# What a Minibinder Needs to Hold Chorismate Mutase: A Walk Through the Substitutions

Our target is chorismate mutase from a Spirochaetales bacterium, and our binder is a small helical protein of 81 residues. Every structure and every binding effect described here is computed, not measured, so whether any of these designs really binds is unknown.

Target sequence: MESRVVAIRGAIQIAEDSCTAIGEATGRLFHAICMANTLLEEEMISIMFSLTPDLKSMNPATALRRNYPSIMVPLFCTQEAVIEGMLPRTIRVIIHCYSTREEIKHIYLDGAATLRRDLENNYS

Starting binder sequence: GVPRLLQQIKQVAEEAKTVTGAVNSFKLAQRARGVQKRALEARATGKVTDEEDRMISRIDAMAKKLMAILPAKVEEGYANQ

The two are predicted to dock like this:
Amino acid sequence: MESRVVAIRGAIQIAEDSCTAIGEATGRLFHAICMANTLLEEEMISIMFSLTPDLKSMNPATALRRNYPSIMVPLFCTQEAVIEGMLPRTIRVIIHCYSTREEIKHIYLDGAATLRRDLENNYS
Amino acid sequence: GVPRLLQQIKQVAEEAKTVTGAVNSFKLAQRARGVQKRALEARATGKVTDEEDRMISRIDAMAKKLMAILPAKVEEGYANQ
């Protein structure tokens, strides 16, 4: 199967704005994406994080690099737009990568599961 | 070559018996997948011997088993933090 560029999305909601909470949640989300998709670092093009404005204690990109100091994939983090009704305390990620897989698994953890209810019903 | 890949997956399997922690367990899963990928790429060249092909089948089977069990060890690592 020919390799193509795909984007894998993920999100996780956390209970509090702390370095520990952000660091652990970033690791959990990244690991879940990689394991569900059998994704290797060498297949990744970029890792783009976002934070809702109520998360200020730590940059998820910094947290990831602390666990994987030799990672060569470009990392970036931005702030979510402030929109009425937005889900609070949420870390989102998009990973662009090369893949030969027909199915890509997007990962939504903890309270962020509400962001993918219609998509989860399509993965049976 | 292929015999070296077989040695590498055996080492990952040995380390998996005692690994603890989410990051360490994830790194082992990534190593298992990487060895599997390289072995399957070697097979795809069409230039492996019959012995090497049997080794690749063993590597693939071992990697699949490791990738089935290591996610639980990753989750254990987070539960114990």

How does the starting design sit? In the model, two of its helices face the target. On helix 2, F26 lies in a pocket formed by the target's F30, H31, C34, M35 and Y68. V23 and K27 lie near Y68, Q30 and R33 reach the L39–L40 loop, and K37 pairs with the target's acidic E42 and E43. On helix 3, P71 and V74 cover M35, and Y78 meets G27, R28 and H31. Q81, at the tail, touches E24.

Each round changes the best design so far. As you read, try to answer before the result does.

## Round 1: L70R + Y78F

Both positions are on the binder's helix 3. Is L70R + Y78F an upgrade?

Result: No, a downgrade, and a large one by prediction. The starting design stays the best so far. L70 had no steady contact with the target, while Y78 hydrogen-bonded to H31 and to the backbone of G27 and R28. The variant has no reliable modelled pose, so its new contacts are unknown. Phenylalanine lacks tyrosine's hydroxyl, which may matter here, but the two substitutions cannot be separated.

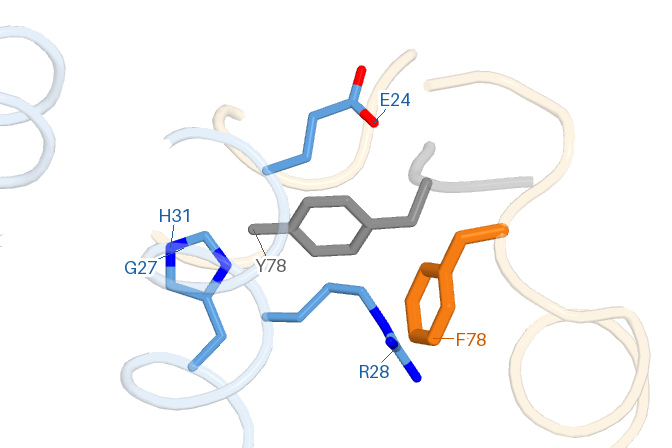
Close-up of Y78F laid onto the earlier design's pose, with the old side chain in gray, the new one in orange and target residues E24, G27, R28 and H31 in blue. Dashes in these pictures mark polar contacts in a single prediction; the description keeps to bonds found in a majority of the models.

## Round 2: F26L

F26 sits mid-helix, in the pocket. Sort F26L into one of three bins: stronger binder, weaker binder, or no change.

Result: Weaker binder, by a large predicted margin, so the starting design is kept. L26 still touches all five residues that F26 did, and R33 even gains a salt bridge with the target's E43. The contact list therefore does not explain the drop. A likely reason is that leucine is smaller and has no aromatic ring to offer this pocket.

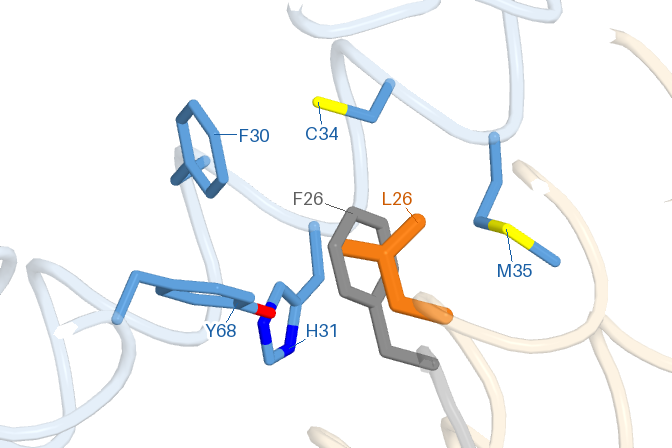
Close-up of F26L beside target residues F30, H31, C34, M35 and Y68.

## Round 3: A22G

A22 lies one turn before F26 on helix 2. Is the A22G variant worse at binding the target than the best design so far?

Result: Yes, it is predicted to be worse, and plainly so. The starting design stands. Alanine made only a light contact with the target's H31, and glycine does the same, so the contacts offer no explanation. Glycine does make helices more flexible, which may be the cost.

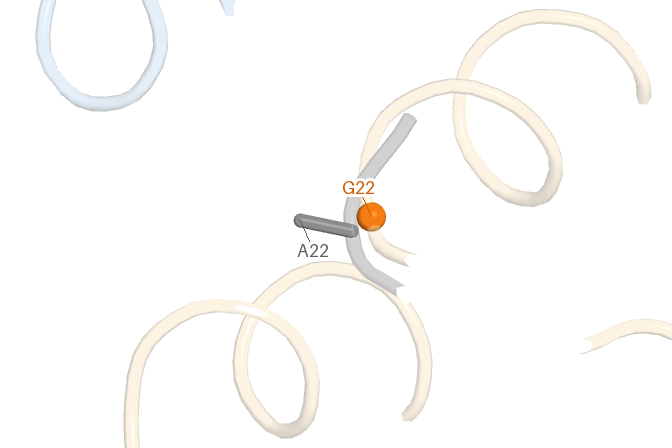
Close-up of A22G, where no target residue is close enough to be drawn.

## Round 4: Y78L

Now Y78 changes alone, to a greasy side chain. Would you expect Y78L to destabilise the binder–target complex?

Result: Yes, the complex is likely destabilised, with a large predicted loss. The starting design remains the best so far. Y78 touched G27, R28 and H31 and hydrogen-bonded there; L78 touches only R28. Q30 picks up L40 and the backbone of E41, but F26 loses M35 and Q81 loses E24. Leucine cannot hydrogen-bond through its side chain, which probably hurts at this polar spot.

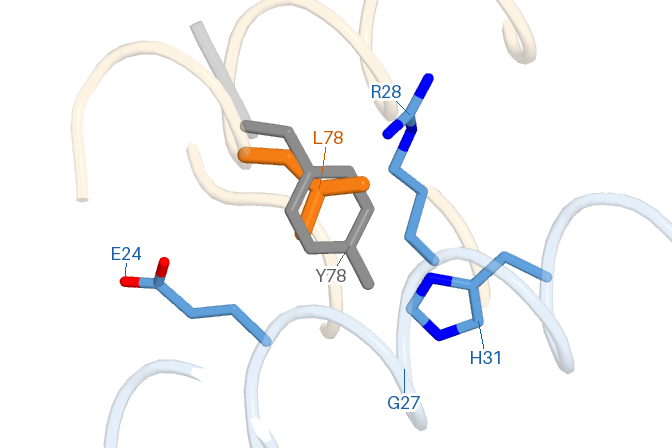
Close-up of Y78L beside target residues E24, G27, R28 and H31.

## Round 5: R33P

R33 is on helix 2, facing the target's loop. Could you give a best estimate of whether R33P strengthens, weakens or preserves binding?

Result: Weakens, by this computed estimate, and greatly. The starting design is retained. R33 rested against the target's L40, and the proline variant has no dependable pose to compare. Proline disrupts helices, so the likely damage reaches beyond one lost contact.

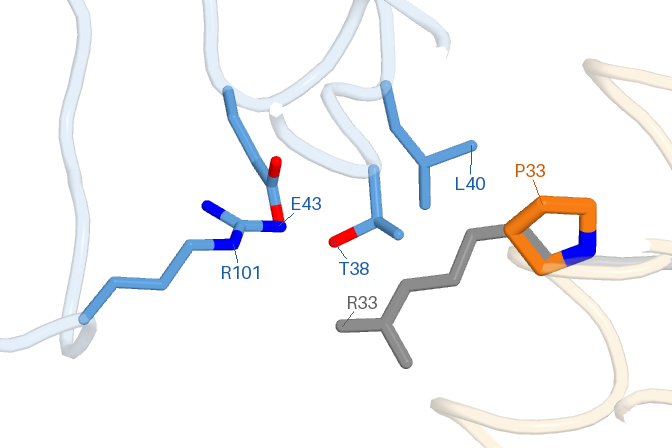
Close-up of R33P laid onto the earlier design's pose, with target residues T38, L40, E43 and R101.

## Round 6: F26Q + Y78D

Two aromatic side chains become polar ones, one on each helix. Is F26Q + Y78D an upgrade?

Result: No, a large downgrade in the prediction, and the starting design holds. F26 had filled the pocket and Y78 had bonded with G27, R28 and H31; the model gives no trustworthy placement for either replacement. Polar glutamine is probably a poor match for a mostly greasy pocket, though the share owed to Y78D is unknown.

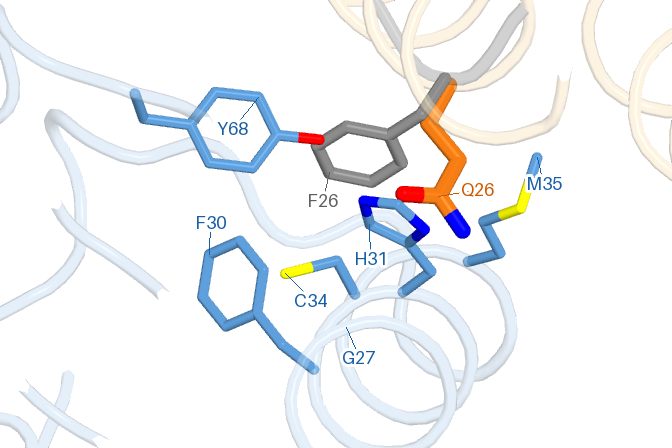
Close-up of F26Q laid onto the earlier design's pose, with target residues G27, F30, H31, C34, M35 and Y68.

## Round 7: K37P

K37 lies further along helix 2, near the target's acidic stretch. Stronger binder, weaker binder, or no change: where does K37P go?

Result: Weaker binder, with a large predicted drop. The starting design is still the one to beat. K37 touched L40 and formed salt bridges with E42 and E43. The variant's pose is too uncertain to read, but proline carries no charge to pair with those glutamates, and it also disrupts helices.

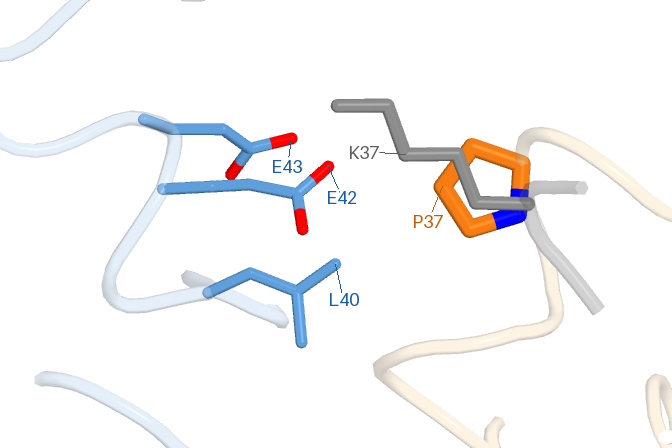
Close-up of K37P laid onto the earlier design's pose, with target residues L40, E42 and E43.

## Round 8: F26V + Y78F

The pocket residue shrinks, and the tyrosine loses its hydroxyl. Is the F26V + Y78F variant worse at binding the target than the best design so far?

Result: Yes, it is predicted to be much worse, so nothing is carried forward. The original F26 and Y78 contacts are those already described, and no reliable pose shows what replaces them. Valine's smaller, non-aromatic side chain may underfill the pocket, but the round cannot divide the blame.

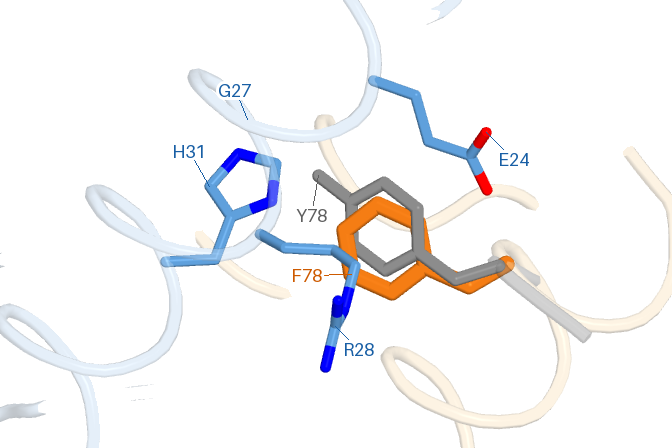
Close-up of Y78F beside target residues E24, G27, R28 and H31.

## Round 9: F26A + V74I

F26 shrinks further, while V74 on helix 3 grows slightly. Would you expect F26A + V74I to destabilise the complex?

Result: Yes, the complex is likely destabilised, and severely. The starting design stays in place. F26 had its five pocket neighbours and V74 touched H31 and M35; the variant's own contacts cannot be read with confidence. Alanine gives up most of phenylalanine's bulk, a plausible cause, but V74I is untested alone.

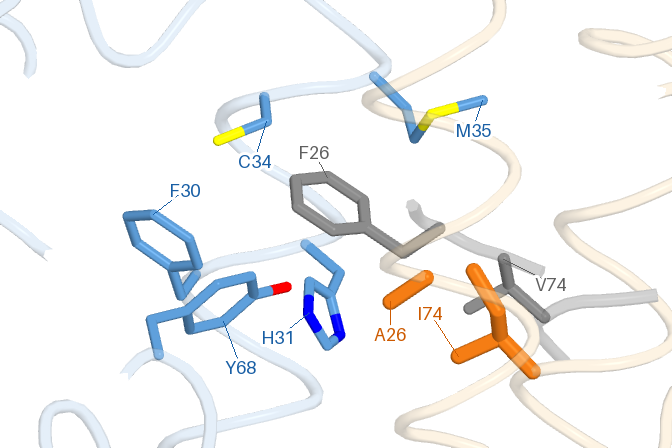
Close-up of F26A and V74I beside target residues F30, H31, C34, M35 and Y68.

## Round 10: A29G

A29 is on helix 2, near the pocket but without steady contact. What is your best estimate: does A29G strengthen, weaken or preserve binding?

Result: Preserves it, by this computed estimate. With no gain, the starting design is kept. Neither alanine nor glycine holds the target steadily, which fits a small effect. Q81 loses its contact with E24, apparently at little cost.

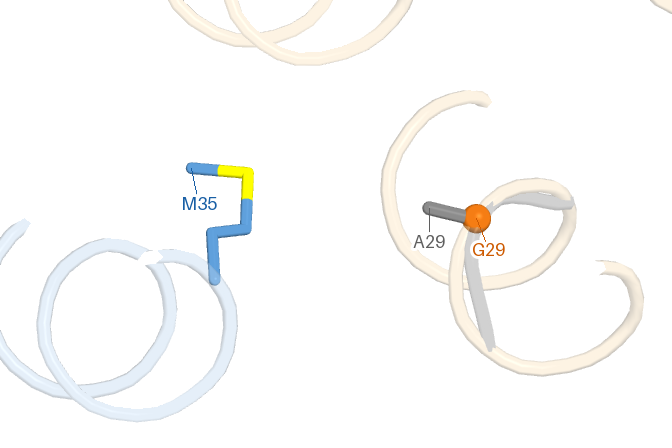
Close-up of A29G beside target residue M35.

## Round 11: F26Y + R33H

The pocket keeps an aromatic ring but gains a hydroxyl, and R33 becomes histidine. Is F26Y + R33H an upgrade?

Result: No, a large predicted downgrade, and the starting design survives. Y26 touches the same five residues as F26. H33 keeps L40, adds T38 and hydrogen-bonds to T38's backbone. On paper nothing is lost, so the contacts do not explain the result. A polar hydroxyl in the pocket may be unwelcome, but R33H could equally be at fault.

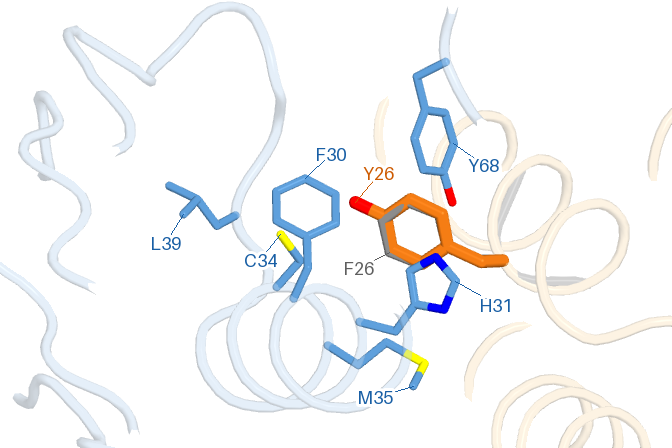
Close-up of F26Y beside target residues F30, H31, C34, M35, L39 and Y68.

## Round 12: K27R + P71A

One substitution is on helix 2, by Y68; the other is on helix 3, by M35. Which bin for K27R + P71A: stronger binder, weaker binder, or no change?

Result: Stronger binder, by a plain predicted margin, and this variant becomes the best design so far. R27 keeps K27's contact with Y68 and adds a hydrogen bond to the backbone of N67. A71 touches M35 only lightly, where P71 had pressed against it, and Q30 gains L40. Arginine's extra hydrogen-bonding capacity may help, but neither substitution can claim the credit.

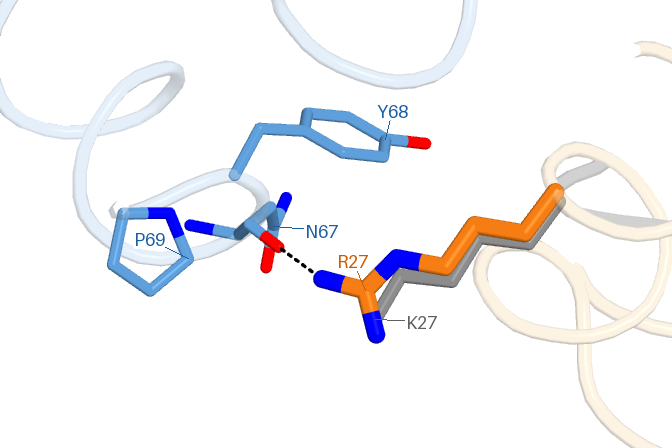
Close-up of K27R beside target residues N67, Y68 and P69.

## Round 13: A29W

Position 29 returns, this time with the largest side chain available. Is the A29W variant worse at binding the target than the best design so far?

Result: No, it is predicted to be plainly better, and A29W is carried forward. A29 only grazed M35; W29 lies against C34, M35 and T38. There is a price: Q30 loses its contacts with L39 and L40, and K37 loses its salt bridge with E43. The broad, greasy tryptophan surface probably outweighs those losses.

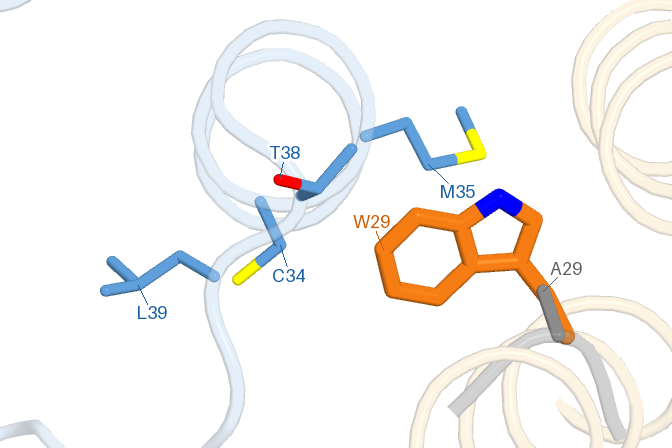
Close-up of A29W beside target residues C34, M35, T38 and L39.

## Round 14: R27D

R27 flips from positive to negative. Would you expect R27D to destabilise the complex?

Result: No, complex stability likely stays the same, so the A29W design remains the best so far. R27's hydrogen bond to the backbone of N67 disappears and D27 has no steady contact, while K37 regains its salt bridge with E43. Perhaps that regained charge pairing offsets the loss, or perhaps R27's bond was worth little.

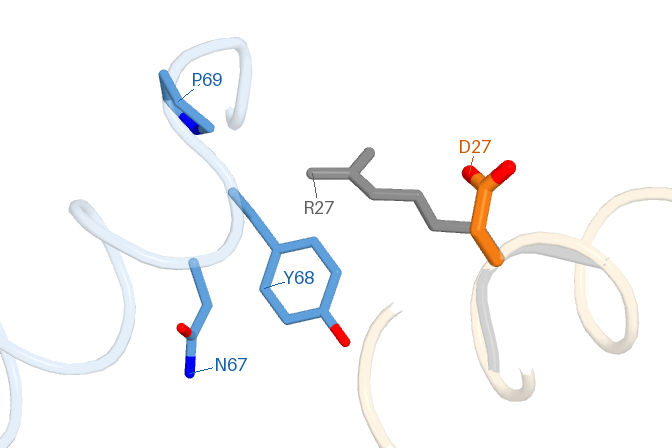
Close-up of R27D beside target residues N67, Y68 and P69.

## Round 15: F26L

The pocket substitution of round 2 is tried again, now with W29 next door. Does F26L strengthen, weaken or preserve binding?

Result: Weakens, by this computed estimate, and again by a lot. The A29W design is kept. L26 retains F30, H31, M35 and Y68 but loses C34. Q30 regains L39 and L40, and K37 regains E43, yet R33 loses its hydrogen bond to T38's backbone. Once more, leucine's smaller, non-aromatic side chain is the likely weakness.

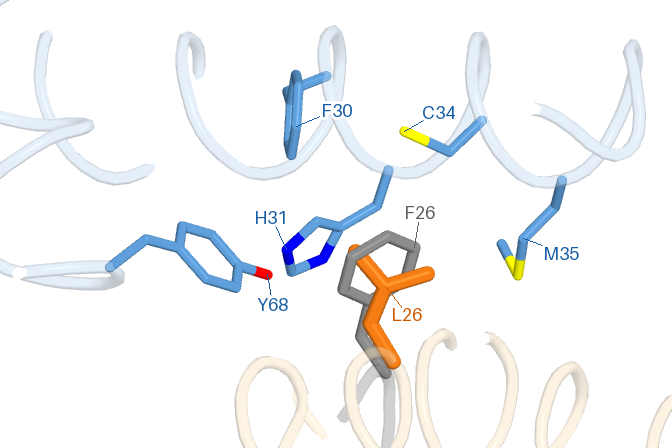
Close-up of F26L beside target residues F30, H31, C34, M35 and Y68.

## Round 16: Q30N + M67P

Q30 is on helix 2 and M67 on helix 3, and both make only light contact. Is Q30N + M67P an upgrade?

Result: No, a large downgrade by prediction, and the A29W design stands. N30 gains L40 and the backbone of E41, P67 gains M35 and T38, and A22 and S25 find new partners too. But F26 loses H31 and M35, and R27 loses N67. The weakened hold of F26 may be what counts; which substitution causes it is unclear.

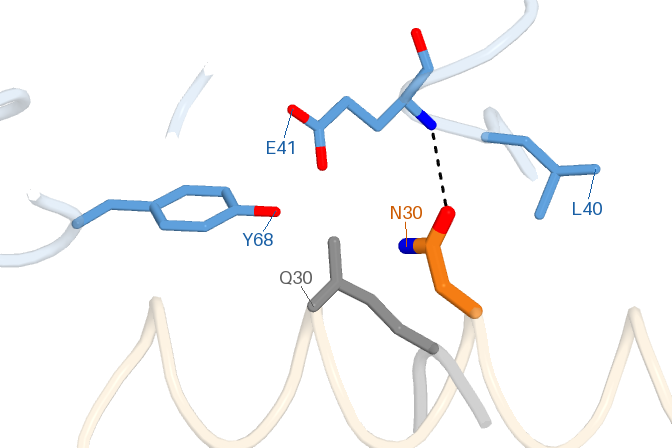
Close-up of Q30N beside target residues L40, E41 and Y68.

## Round 17: R27V

Position 27 now loses its charge altogether. Stronger binder, weaker binder, or no change?

Result: No change, in the prediction, so R27 stays. The hydrogen bond to N67's backbone goes, and V27 only brushes Y68. Since aspartate did no harm here either, this position probably contributes little.

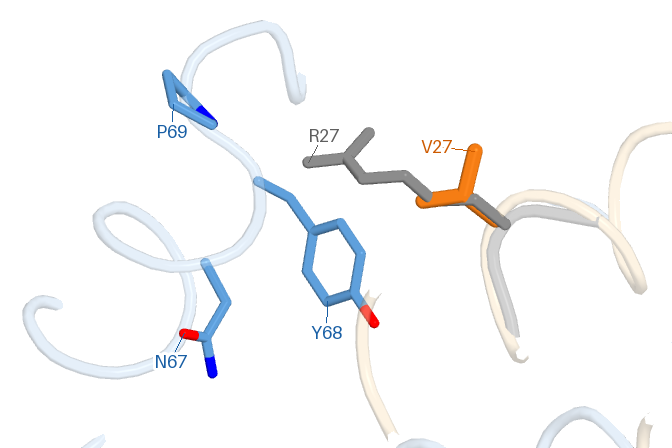
Close-up of R27V beside target residues N67, Y68 and P69.

## Round 18: Y78E

Y78 becomes an acid. Is the Y78E variant worse at binding the target than the best design so far?

Result: No, it is predicted to be plainly better, and it becomes the new best. E78 gives up G27 and the backbone hydrogen bonds, but keeps R28 and its hydrogen bond to H31, while K37 gains L40. A negative charge beside the target's positive R28 is a likely reason.

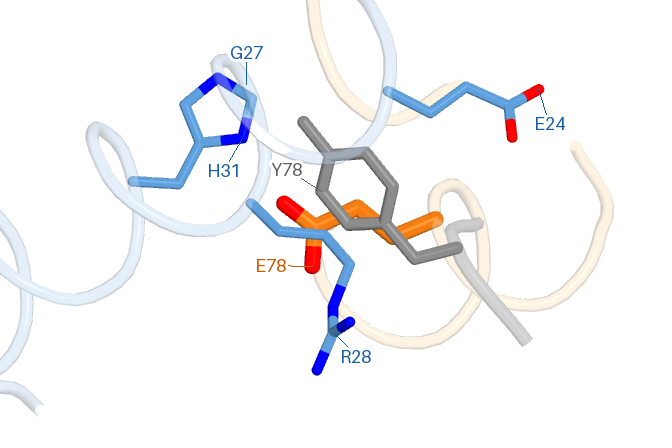
Close-up of Y78E beside target residues E24, G27, R28 and H31.

## Round 19: R33Q

R33 loses its charge but stays polar. Would you expect R33Q to destabilise the complex?

Result: Yes, the complex is likely destabilised, plainly though not drastically, and the Y78E design remains the best. Q33 keeps everything listed for R33: T38, L40 and the hydrogen bond to T38's backbone. The contacts are silent, then, but glutamine lacks the positive charge that suits a site rich in glutamates.

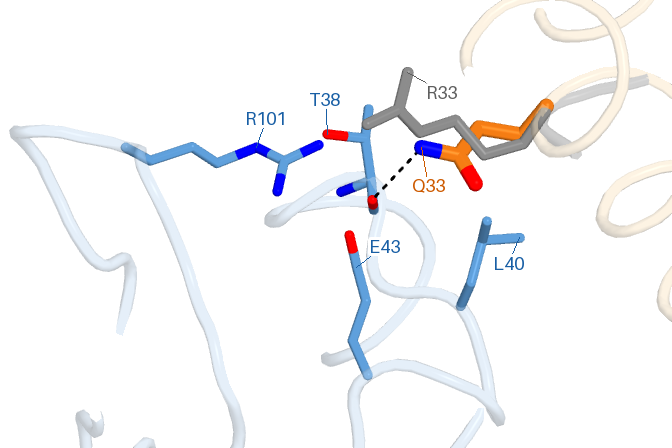
Close-up of R33Q beside target residues T38, L40, E43 and R101.

## The best design overall

The best design is the Y78E variant, which carries K27R + P71A + A29W + Y78E relative to the start. It is predicted to bind far more strongly than the starting design, through a confidently modelled interface.

Final binder sequence: GVPRLLQQIKQVAEEAKTVTGAVNSFRLWQRARGVQKRALEARATGKVTDEEDRMISRIDAMAKKLMAILAAKVEEGEANQ

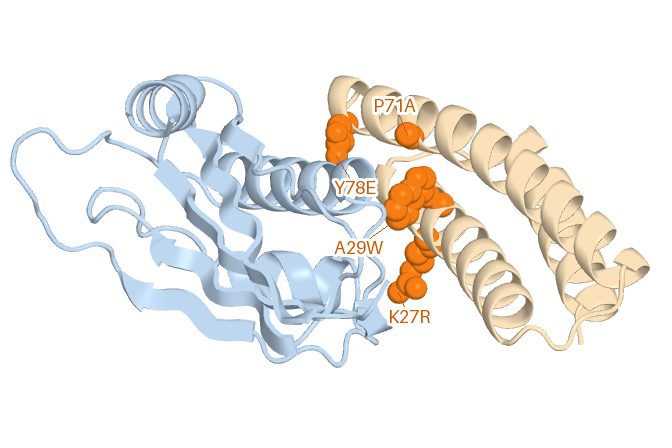
The whole final complex, with the target in pale blue, the binder in pale orange and the side chains that differ from the start as orange spheres.

## What this target wants from a binder

What do the predictions favor? First, phenylalanine at position 26, in the pocket of F30, H31, C34, M35 and Y68. Leucine fails there twice on its own; glutamine, valine, alanine and tyrosine fail only in company, so their individual costs are less certain.

Next, a broad aromatic at 29: tryptophan covers C34, M35 and T38, where glycine changes nothing. At 78, facing R28 and H31, glutamate is favored over tyrosine, and leucine is poor. Phenylalanine and aspartate were never tested there alone.

Along the loop and its acidic neighbours, keep positive charge: arginine at 33 and lysine at 37. Avoid proline at either position, and avoid glycine at 22. Position 27 is forgiving, since arginine, aspartate and valine score alike. The worth of alanine at 71 is unresolved, as are the separate effects of changes at 30, 67, 70 and 74.

The broader lesson is that counting contacts is not enough. Several variants keep their neighbours and are still predicted to bind worse, so the size, charge and aromaticity of the side chain matter as well as its reach.